Q: A lysine on one strand of the target lies among the aromatic and charged side chains of a nanobody. The target is a cupin domain-containing protein from Erysipelothrix, possibly just one domain of it.

Target sequence: MELKDYGKEPSIFQIADLARQNDRYRTTLWTGEHVQVTLMSIPSGGGDVGLEIHDNEDQILFIVEGTGYVEMGYEKDNLTIQQEAHEGAMVIVPVNTWHNIKNAGDTTMKLFSIYSPVKHPFNTQQETK

Starting nanobody: QVQLVESGGGLVQAGDSLRLACAASGITSSNYDMGWFRQAPGKEREYIARIFGNSDFTYYADSVKGRYTISRDNAKNTAYLQMNSLKPEDTANYYCAAWVISEDDDEPGYYAYWGQGTQVTVSS

Computed backbone of the complex, before any changes:
Amino acid sequence: MELKDYGKEPSIFQIADLARQNDRYRTTLWTGEHVQVTLMSIPSGGGDVGLEIHDNEDQILFIVEGTGYVEMGYEKDNLTIQQEAHEGAMVIVPVNTWHNIKNAGDTTMKLFSIYSPVKHPFNTQQETK
Amino acid sequence: QVQLVESGGGLVQAGDSLRLACAASGITSSNYDMGWFRQAPGKEREYIARIFGNSDFTYYADSVKGRYTISRDNAKNTAYLQMNSLKPEDTANYYCAAWVISEDDDEPGYYAYWGQGTQVTVSS
Repeated sequence: MELKDYGKEPSIFQIADLARQNDRYRTTLWTGEHVQVTLMSIPSGGGDVGLEIHDNEDQILFIVEGTGYVEMGYEKDNLTIQQEAHEGAMVIVPVNTWHNIKNAGDTTMKLFSIYSPVKHPFNTQQETK
Repeated sequence: QVQLVESGGGLVQAGDSLRLACAASGITSSNYDMGWFRQAPGKEREYIARIFGNSDFTYYADSVKGRYTISRDNAKNTAYLQMNSLKPEDTANYYCAAWVISEDDDEPGYYAYWGQGTQVTVSS
């Protein structure tokens, strides 16, 4: 399936297959009025999703393949939630929560993410972080 | 200014042990990771170990799992790599890395810093 933004069209995705197919750091798969689905691919050897805080969005991340080390908290320098997360893990990031998922394995980590509301421009295709 | 200085490399015999150290300076954040990479002659750099942030979580590549142990002394900003049961194929230049949280609140994230490397040679 071509990896592009199918936003606003009713869609059915084999989302795990598409997340594994994706080789970009971030590809928006479906950008709607209120939610956005993205695919992410995070290299081993020090790669991560990125330490961030969102002041307007909740975010859900799902690890399709690989192993992550999840950090979350309310203070940038004191991320009190720290946990290894394996394939099938869901990471729920409320608004105003510092968060990161670091690749803790030796293979590329494959994820999909859901934002509400929309975070990234329609049809974002970001090759690297 | 963050700087990483590796030490403890050298020439050893197969089956020997070595302990590498990586002293970091200029880090002001308490939330940073440290890790080790190696590069053998004619080969790509290999990610071999990492100790994550404020936890005891570690990563090891399969090639070194069970033989190498990463640890850190946060008071000294120093990471250690204990290498046991060394083999000739462990011969490489060993590089320390640190992933340090940005001091810039407008650009949050981790920055990676690298040492200059320390040579380990294992003879048969």

How do the two meet?

A: That lysine is the target's Lys102. It forms a salt bridge with the binder's Asp33, and the binder's Phe52 and Tyr110 lie against it. CDR2 covers the target's Tyr69 and its loop from Ala104 to Asp106, while CDR3 reaches its Gly46, Leu51, Lys76 and Trp98. Numbering is sequential along each chain and follows no antibody scheme. All structures and outcomes here are computed predictions, untested by experiment.

Q: Call the best design so far the template. Do tryptophan in place of its Phe57 and glycine in place of its Pro108 improve recognition?

A: No, predicted recognition worsens, and the template stays. Phe57 in CDR2 rests on the target's Tyr69, and Pro108 in CDR3 on its Trp98. The mutant has no reliable placement, so its contacts are unknown. Either the larger ring or the more flexible backbone could be responsible.

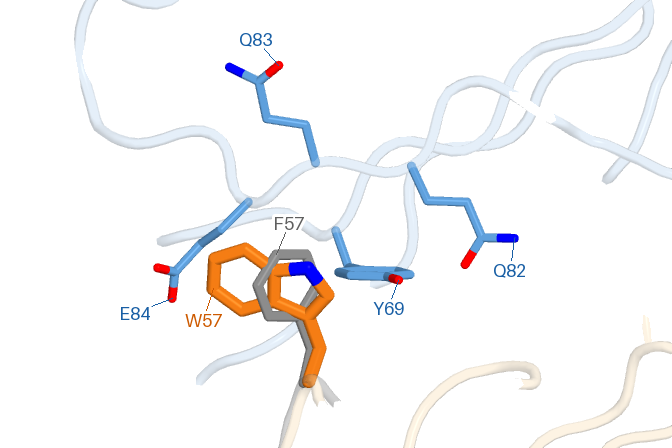
Tryptophan in place of Phe57 near target Tyr69, Gln83 and Glu84, with the old side chain gray, the new one orange and target residues blue. The close-ups each come from a single predicted structure, whose polar contacts are dashed; a bond that most other predictions lack is treated as absent in the text.

Q: With proline in place of Gly53 and tryptophan in place of Asp104, is the mutant a stronger binder than the template?

A: Yes, it is predicted to be stronger and becomes the template. In CDR2, Gly53 has no lasting contact, whereas proline packs against the target's Tyr69. The hydrogen bond to that tyrosine passes from the binder's Ser55 to the backbone of Asn54. In CDR3, Asp104 only grazes the target's Lys76, and tryptophan finds no stable partner. Proline offers the more visible explanation, but neither mutation is tested alone.

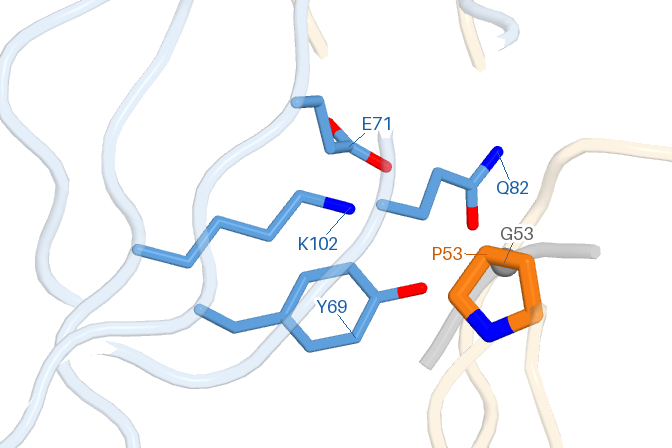
Proline in place of Gly53, with target Tyr69, Glu71, Gln82 and Lys102.

Q: Does tyrosine in place of Phe52 improve complementarity at the interface?

A: No, predicted binding worsens sharply. This CDR2 phenylalanine nestles against the target's Tyr69, Lys102 and Ala104, and with tyrosine no convincing complex emerges. The added hydroxyl may lack room or a hydrogen-bonding partner there.

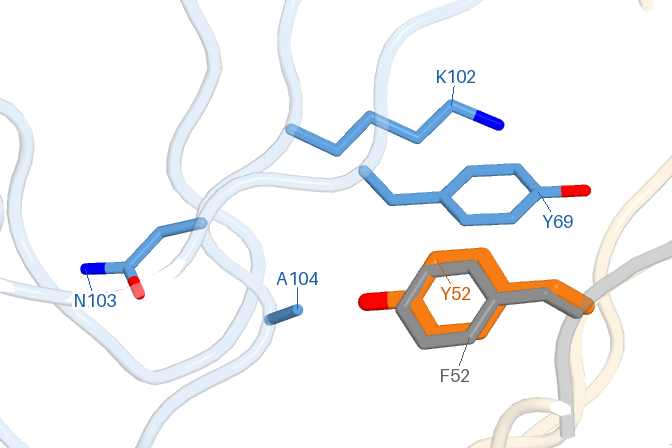
Tyrosine in place of Phe52, with target Tyr69, Lys102 and Ala104.

Q: Weaker or stronger: the binder with aspartate in place of Ile101?

A: Stronger, by prediction, and this is the new template. The CDR3 isoleucine touches the target's Leu51 and Lys76. Aspartate keeps the Leu51 contact but sits near the target's Glu71, a like charge. Elsewhere, the binder's Asn31 gains hydrogen bonds to target Glu71 and Gln82, Asn54 gains one to the Gln82 backbone, and Asp33 no longer crowds Glu71. These changes plausibly outweigh the new repulsion.

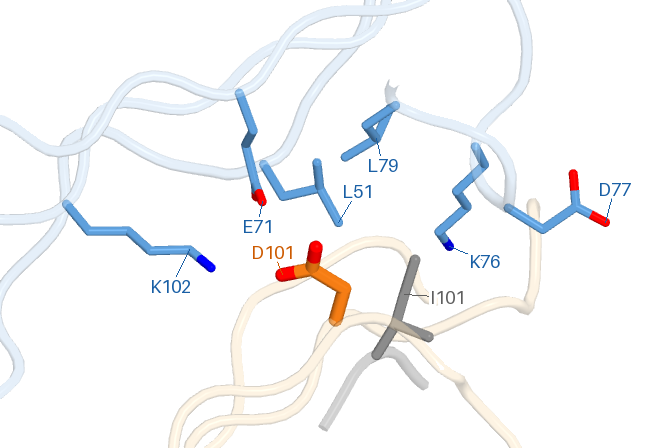
Aspartate in place of Ile101, with target Leu51, Glu71, Lys76 and Lys102.

Q: Would lysine in place of Asn31, with valine in place of Ser102, help or hurt?

A: They are predicted to hurt. In CDR1, lysine gives up the asparagine's hydrogen bonds and merely brushes the target's Asp77, Leu79 and Gln82. In CDR3, the backbone hydrogen bond from position 102 to target Lys76 disappears, as does Pro108's packing on target Trp98. A new salt bridge from the binder's Glu103 to Lys76 apparently cannot compensate, though the blame cannot be divided between the mutations.

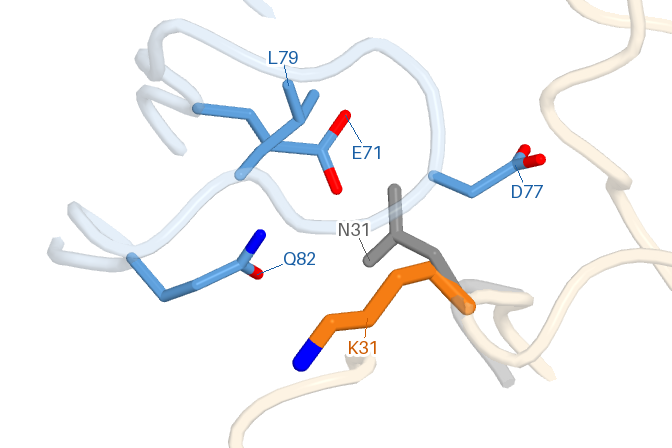
Lysine in place of Asn31, with target Glu71, Asp77, Leu79 and Gln82.

Q: Does isoleucine in place of Val100 confer improved recognition?

A: No, predicted recognition is essentially unaffected, so valine stays. Neither side chain at this CDR3 position keeps contact with the target. The binder's Asp33 comes close to target Glu71 again, without evident cost.

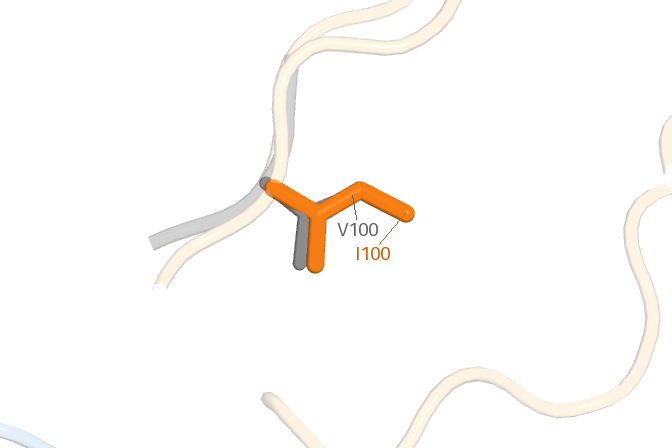
Isoleucine in place of Val100, with no target residue close enough to draw.

Q: Is the mutant with arginine in place of Pro108 and glutamine in place of Gly109 stronger than the template?

A: No, it is predicted to be weaker. Arginine abandons the target's Trp98 and lies against its Glu52, near the like charge of its Arg26. Glutamine loses the glycine's light touch on target Leu51. The binder's Trp99 gains contact with target Gly45, but Asn31 loses its bond to Gln82. Either mutation may reshape this stretch of CDR3.

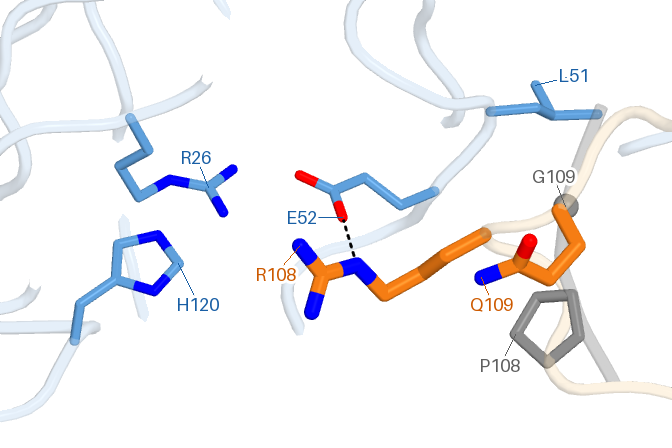
Arginine and glutamine in place of Pro108 and Gly109, with the old binder laid onto the new pose near target Arg26, Leu51 and Glu52.

Q: Does histidine in place of Tyr59 improve complementarity?

A: No, modelled binding becomes far worse. Tyr59 in CDR2 lies across the target's Gly105 and Asp106, and the mutant finds no dependable position. Glycine leaves backbone exposed, and a broad tyrosine ring may cover it better than a smaller, more polar histidine.

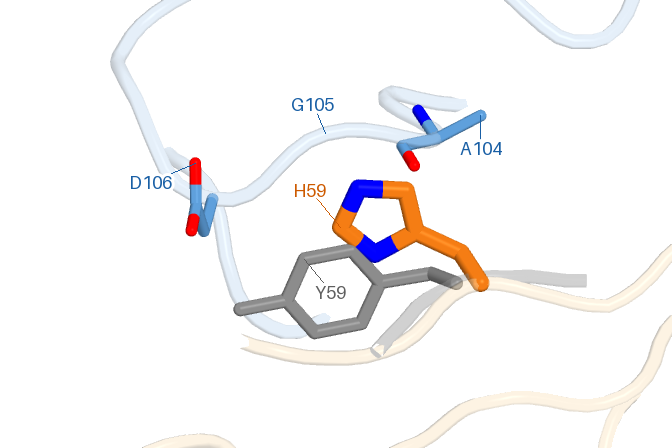
Histidine in place of Tyr59, with target Ala104, Gly105 and Asp106.

Q: Weaker or stronger with aspartate in place of Tyr59?

A: Much weaker in the prediction, again without a credible complex. Aspartate could bring a negative charge near the target's Asp106, but since histidine also fares badly, losing the tyrosine is the likelier common cause.

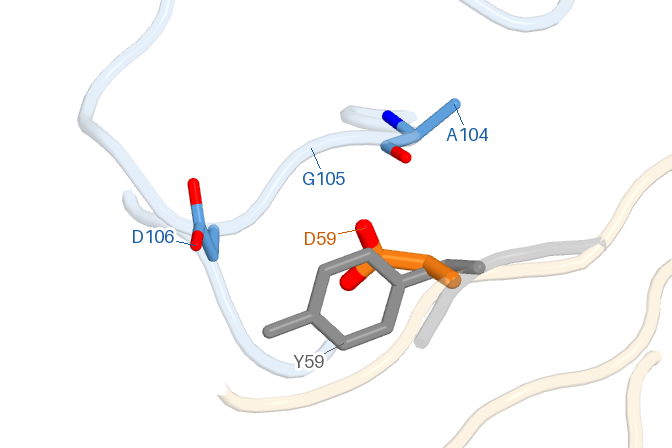
Aspartate in place of Tyr59, with target Ala104, Gly105 and Asp106.

Q: Would glutamate in place of Arg50 help or hurt?

A: Neither, really, in the model, so arginine stays. This CDR2 residue only skims the target's Gly45, Gly46, Lys102 and Asn103. Reversing its charge might seem to suit the lysine, but glutamate makes no persistent contact.

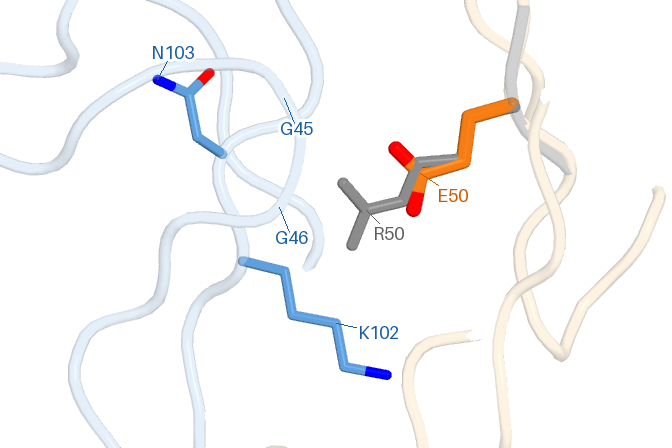
Glutamate in place of Arg50, with target Gly45, Gly46, Lys102 and Asn103.

Q: Does valine in place of Glu103 confer improved recognition?

A: Yes, predicted recognition improves, and the mutant becomes the template. The CDR3 glutamate hardly reaches the target's Lys76, whereas valine packs against it. Lysine has a hydrocarbon stem below its charged tip, which may make a compact nonpolar neighbor more useful than a loosely placed opposite charge.

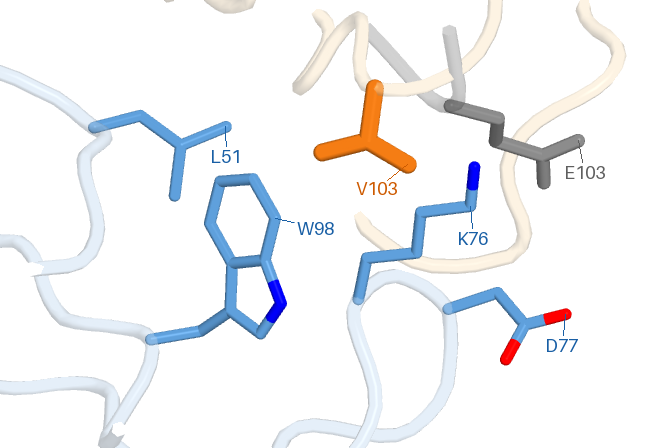
Valine in place of Glu103, with target Leu51, Lys76, Asp77 and Trp98.

Q: On this template, is the mutant with histidine in place of Tyr59 a stronger binder?

A: No, it is again predicted to be far weaker, with no trustworthy placement. Here the tyrosine also hydrogen-bonds to the target's Asp106 while covering Gly105. Histidine probably cannot match both its reach and its surface.

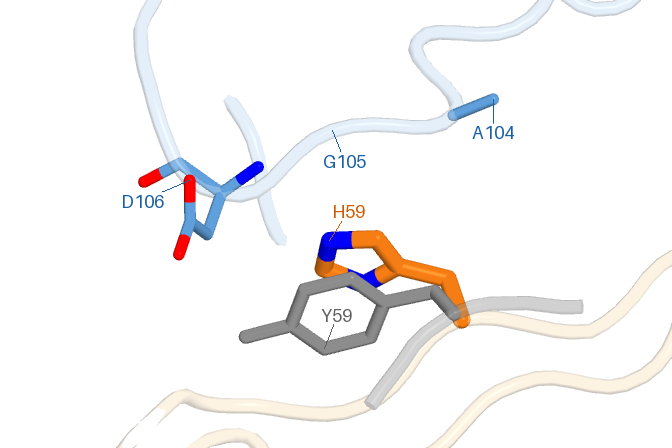
Histidine in place of Tyr59, beside the target loop of Ala104, Gly105 and Asp106.

Q: And does isoleucine in place of Val100 improve complementarity on this template?

A: No, this time predicted binding worsens. Neither residue holds a contact with the target, so contacts do not explain it. A mutation that is neutral on one template need not be neutral on another.

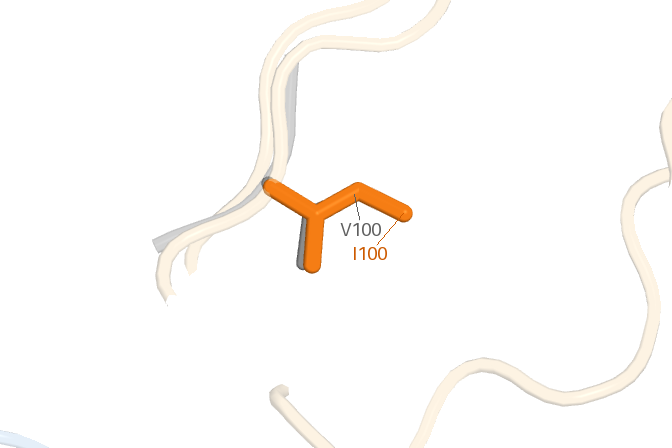
Isoleucine in place of Val100, with no target residue within drawing range.

Q: Weaker or stronger: the binder with phenylalanine in place of Trp99?

A: Far weaker, as computed. The CDR3 tryptophan lies on the target's Gly46, and the mutant yields no well-defined complex. The single ring may be too small to cover that glycine loop or to support CDR3 in the same way.

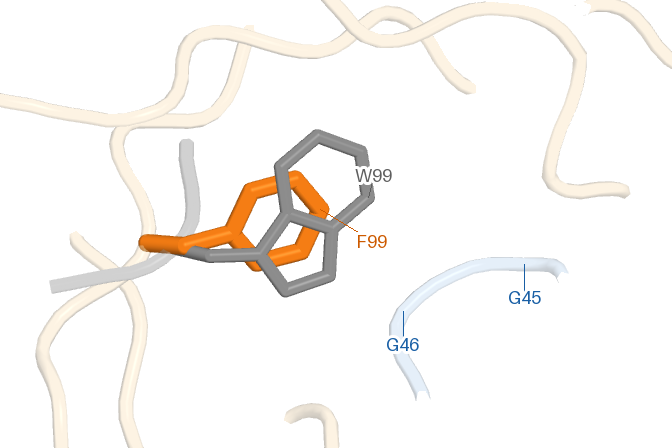
Phenylalanine in place of Trp99, with target Gly45 and Gly46.

Q: Would phenylalanine in place of Met34 help or hurt?

A: It is predicted to help, and the template takes it on. Neither residue at this CDR1 position engages the target, so contacts give no reason. The position usually faces a nanobody's core, where a ring might steady the neighboring Asp33 and Asn31, but that is conjecture.

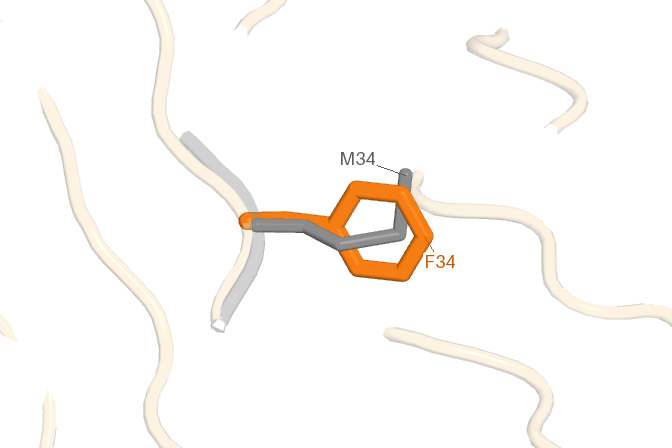
Phenylalanine in place of Met34, with no target residue near enough to show.

Q: Does leucine in place of Pro108 confer improved recognition?

A: No, predicted recognition worsens. Although nonpolar, leucine does not keep the proline's contact with target Trp98. The binder's Asn54 gains a backbone hydrogen bond to target Gln82, but Asn31 loses its bond there and Tyr110 comes off target Lys102. This single mutation suggests that proline's rigid shape matters, consistent with the paired mutations to glycine and arginine.

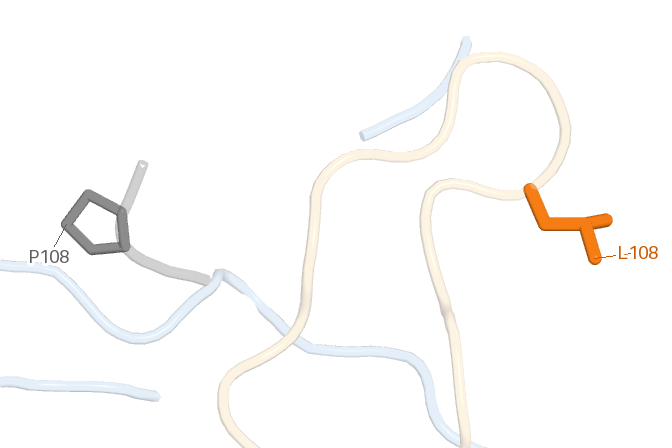
Leucine in place of Pro108, with the old binder laid onto the new pose and no target residue close enough to draw.

Q: Is the mutant with glycine in place of Asp101 and isoleucine in place of Val103 stronger than the template?

A: No, it is predicted to be much weaker. In this template Asp101 touches the target's Leu51 and, though still near Glu71, forms a salt bridge with Lys102. Glycine only grazes target Asp48, Asn100 and Lys102. Val103 by now lightly touches target Lys76 and Asp77, and isoleucine holds neither. The binder's Asn31 and Asn54 also lose their bonds to Gln82, and framework Phe37 leaves target Gly45. The lost salt bridge is a plausible cause, though it is not isolated.

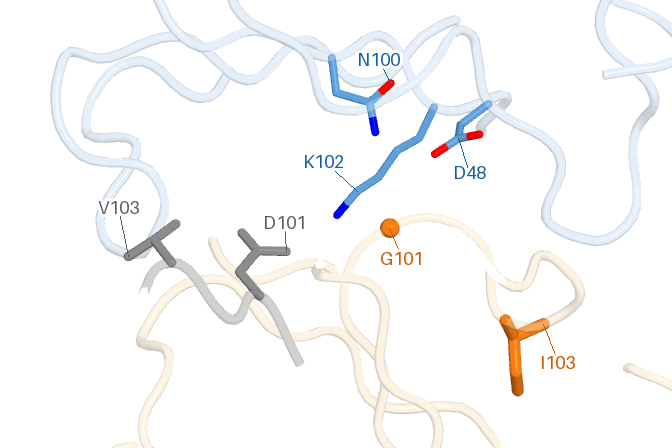
Glycine and isoleucine in place of Asp101 and Val103, with the old binder laid onto the new pose near target Asp48, Asn100 and Lys102.

Q: Does tyrosine in place of Ser30 improve complementarity?

A: No, predicted binding is about the same, and serine stays. Both residues only brush the target's Asp77 from CDR1, so the extra bulk seems to find nothing to fill.

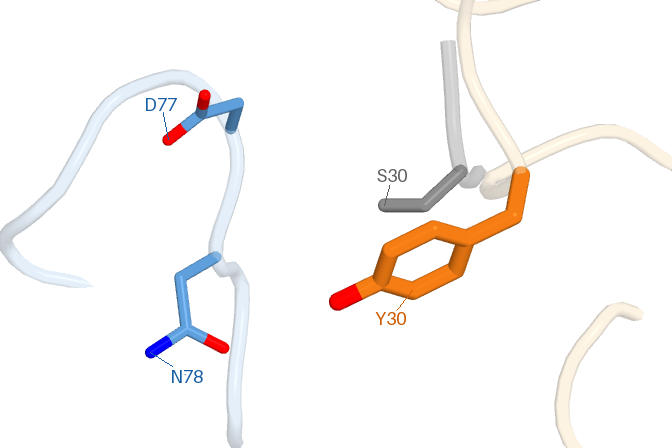
Tyrosine in place of Ser30, with target Asp77 and Asn78.

Q: Which design is best overall?

A: The template carrying Phe34, Pro53, Asp101, Val103 and Trp104. It is predicted to bind far better than the starting nanobody, with a confidently modelled interface.

Its sequence: QVQLVESGGGLVQAGDSLRLACAASGITSSNYDFGWFRQAPGKEREYIARIFPNSDFTYYADSVKGRYTISRDNAKNTAYLQMNSLKPEDTANYYCAAWVDSVWDDEPGYYAYWGQGTQVTVSS

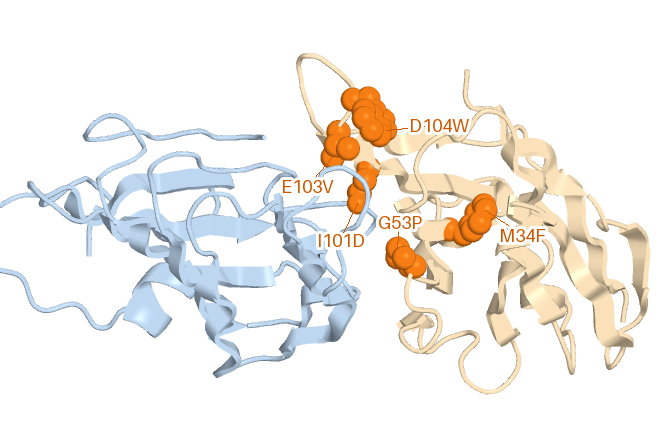
The whole final complex, with the target pale blue, the binder pale orange and side chains that differ from the start as orange spheres.

Q: What does this target want from a binder?

A: The predictions favor acidic side chains at binder positions 33 and 101, paired with the target's Lys102, and Phe52 and Tyr110 packed against that lysine. Around the target's Tyr69 they favor the rings of Phe52, Pro53 and Phe57, with Asn31 and Asn54 supplying hydrogen bonds to the Tyr69, Glu71 and Gln82 patch. The target's glycine-bearing loops suit broad aromatics: Tyr59 over Gly105 and Asp106, Trp99 over Gly46, and framework Phe37 and Tyr47 over Gly45. Proline is preferred at binder position 108, against target Trp98, as are valine at 103 and, away from the interface, phenylalanine at 34.

The changes tried at binder positions 30, 50 and 100 bring no predicted gain. The predictions argue against adding a hydroxyl to Phe52, shrinking Tyr59 or Trp99, and replacing Pro108. On the less certain evidence of paired mutations, they also argue against giving up Asn31 or Asp101.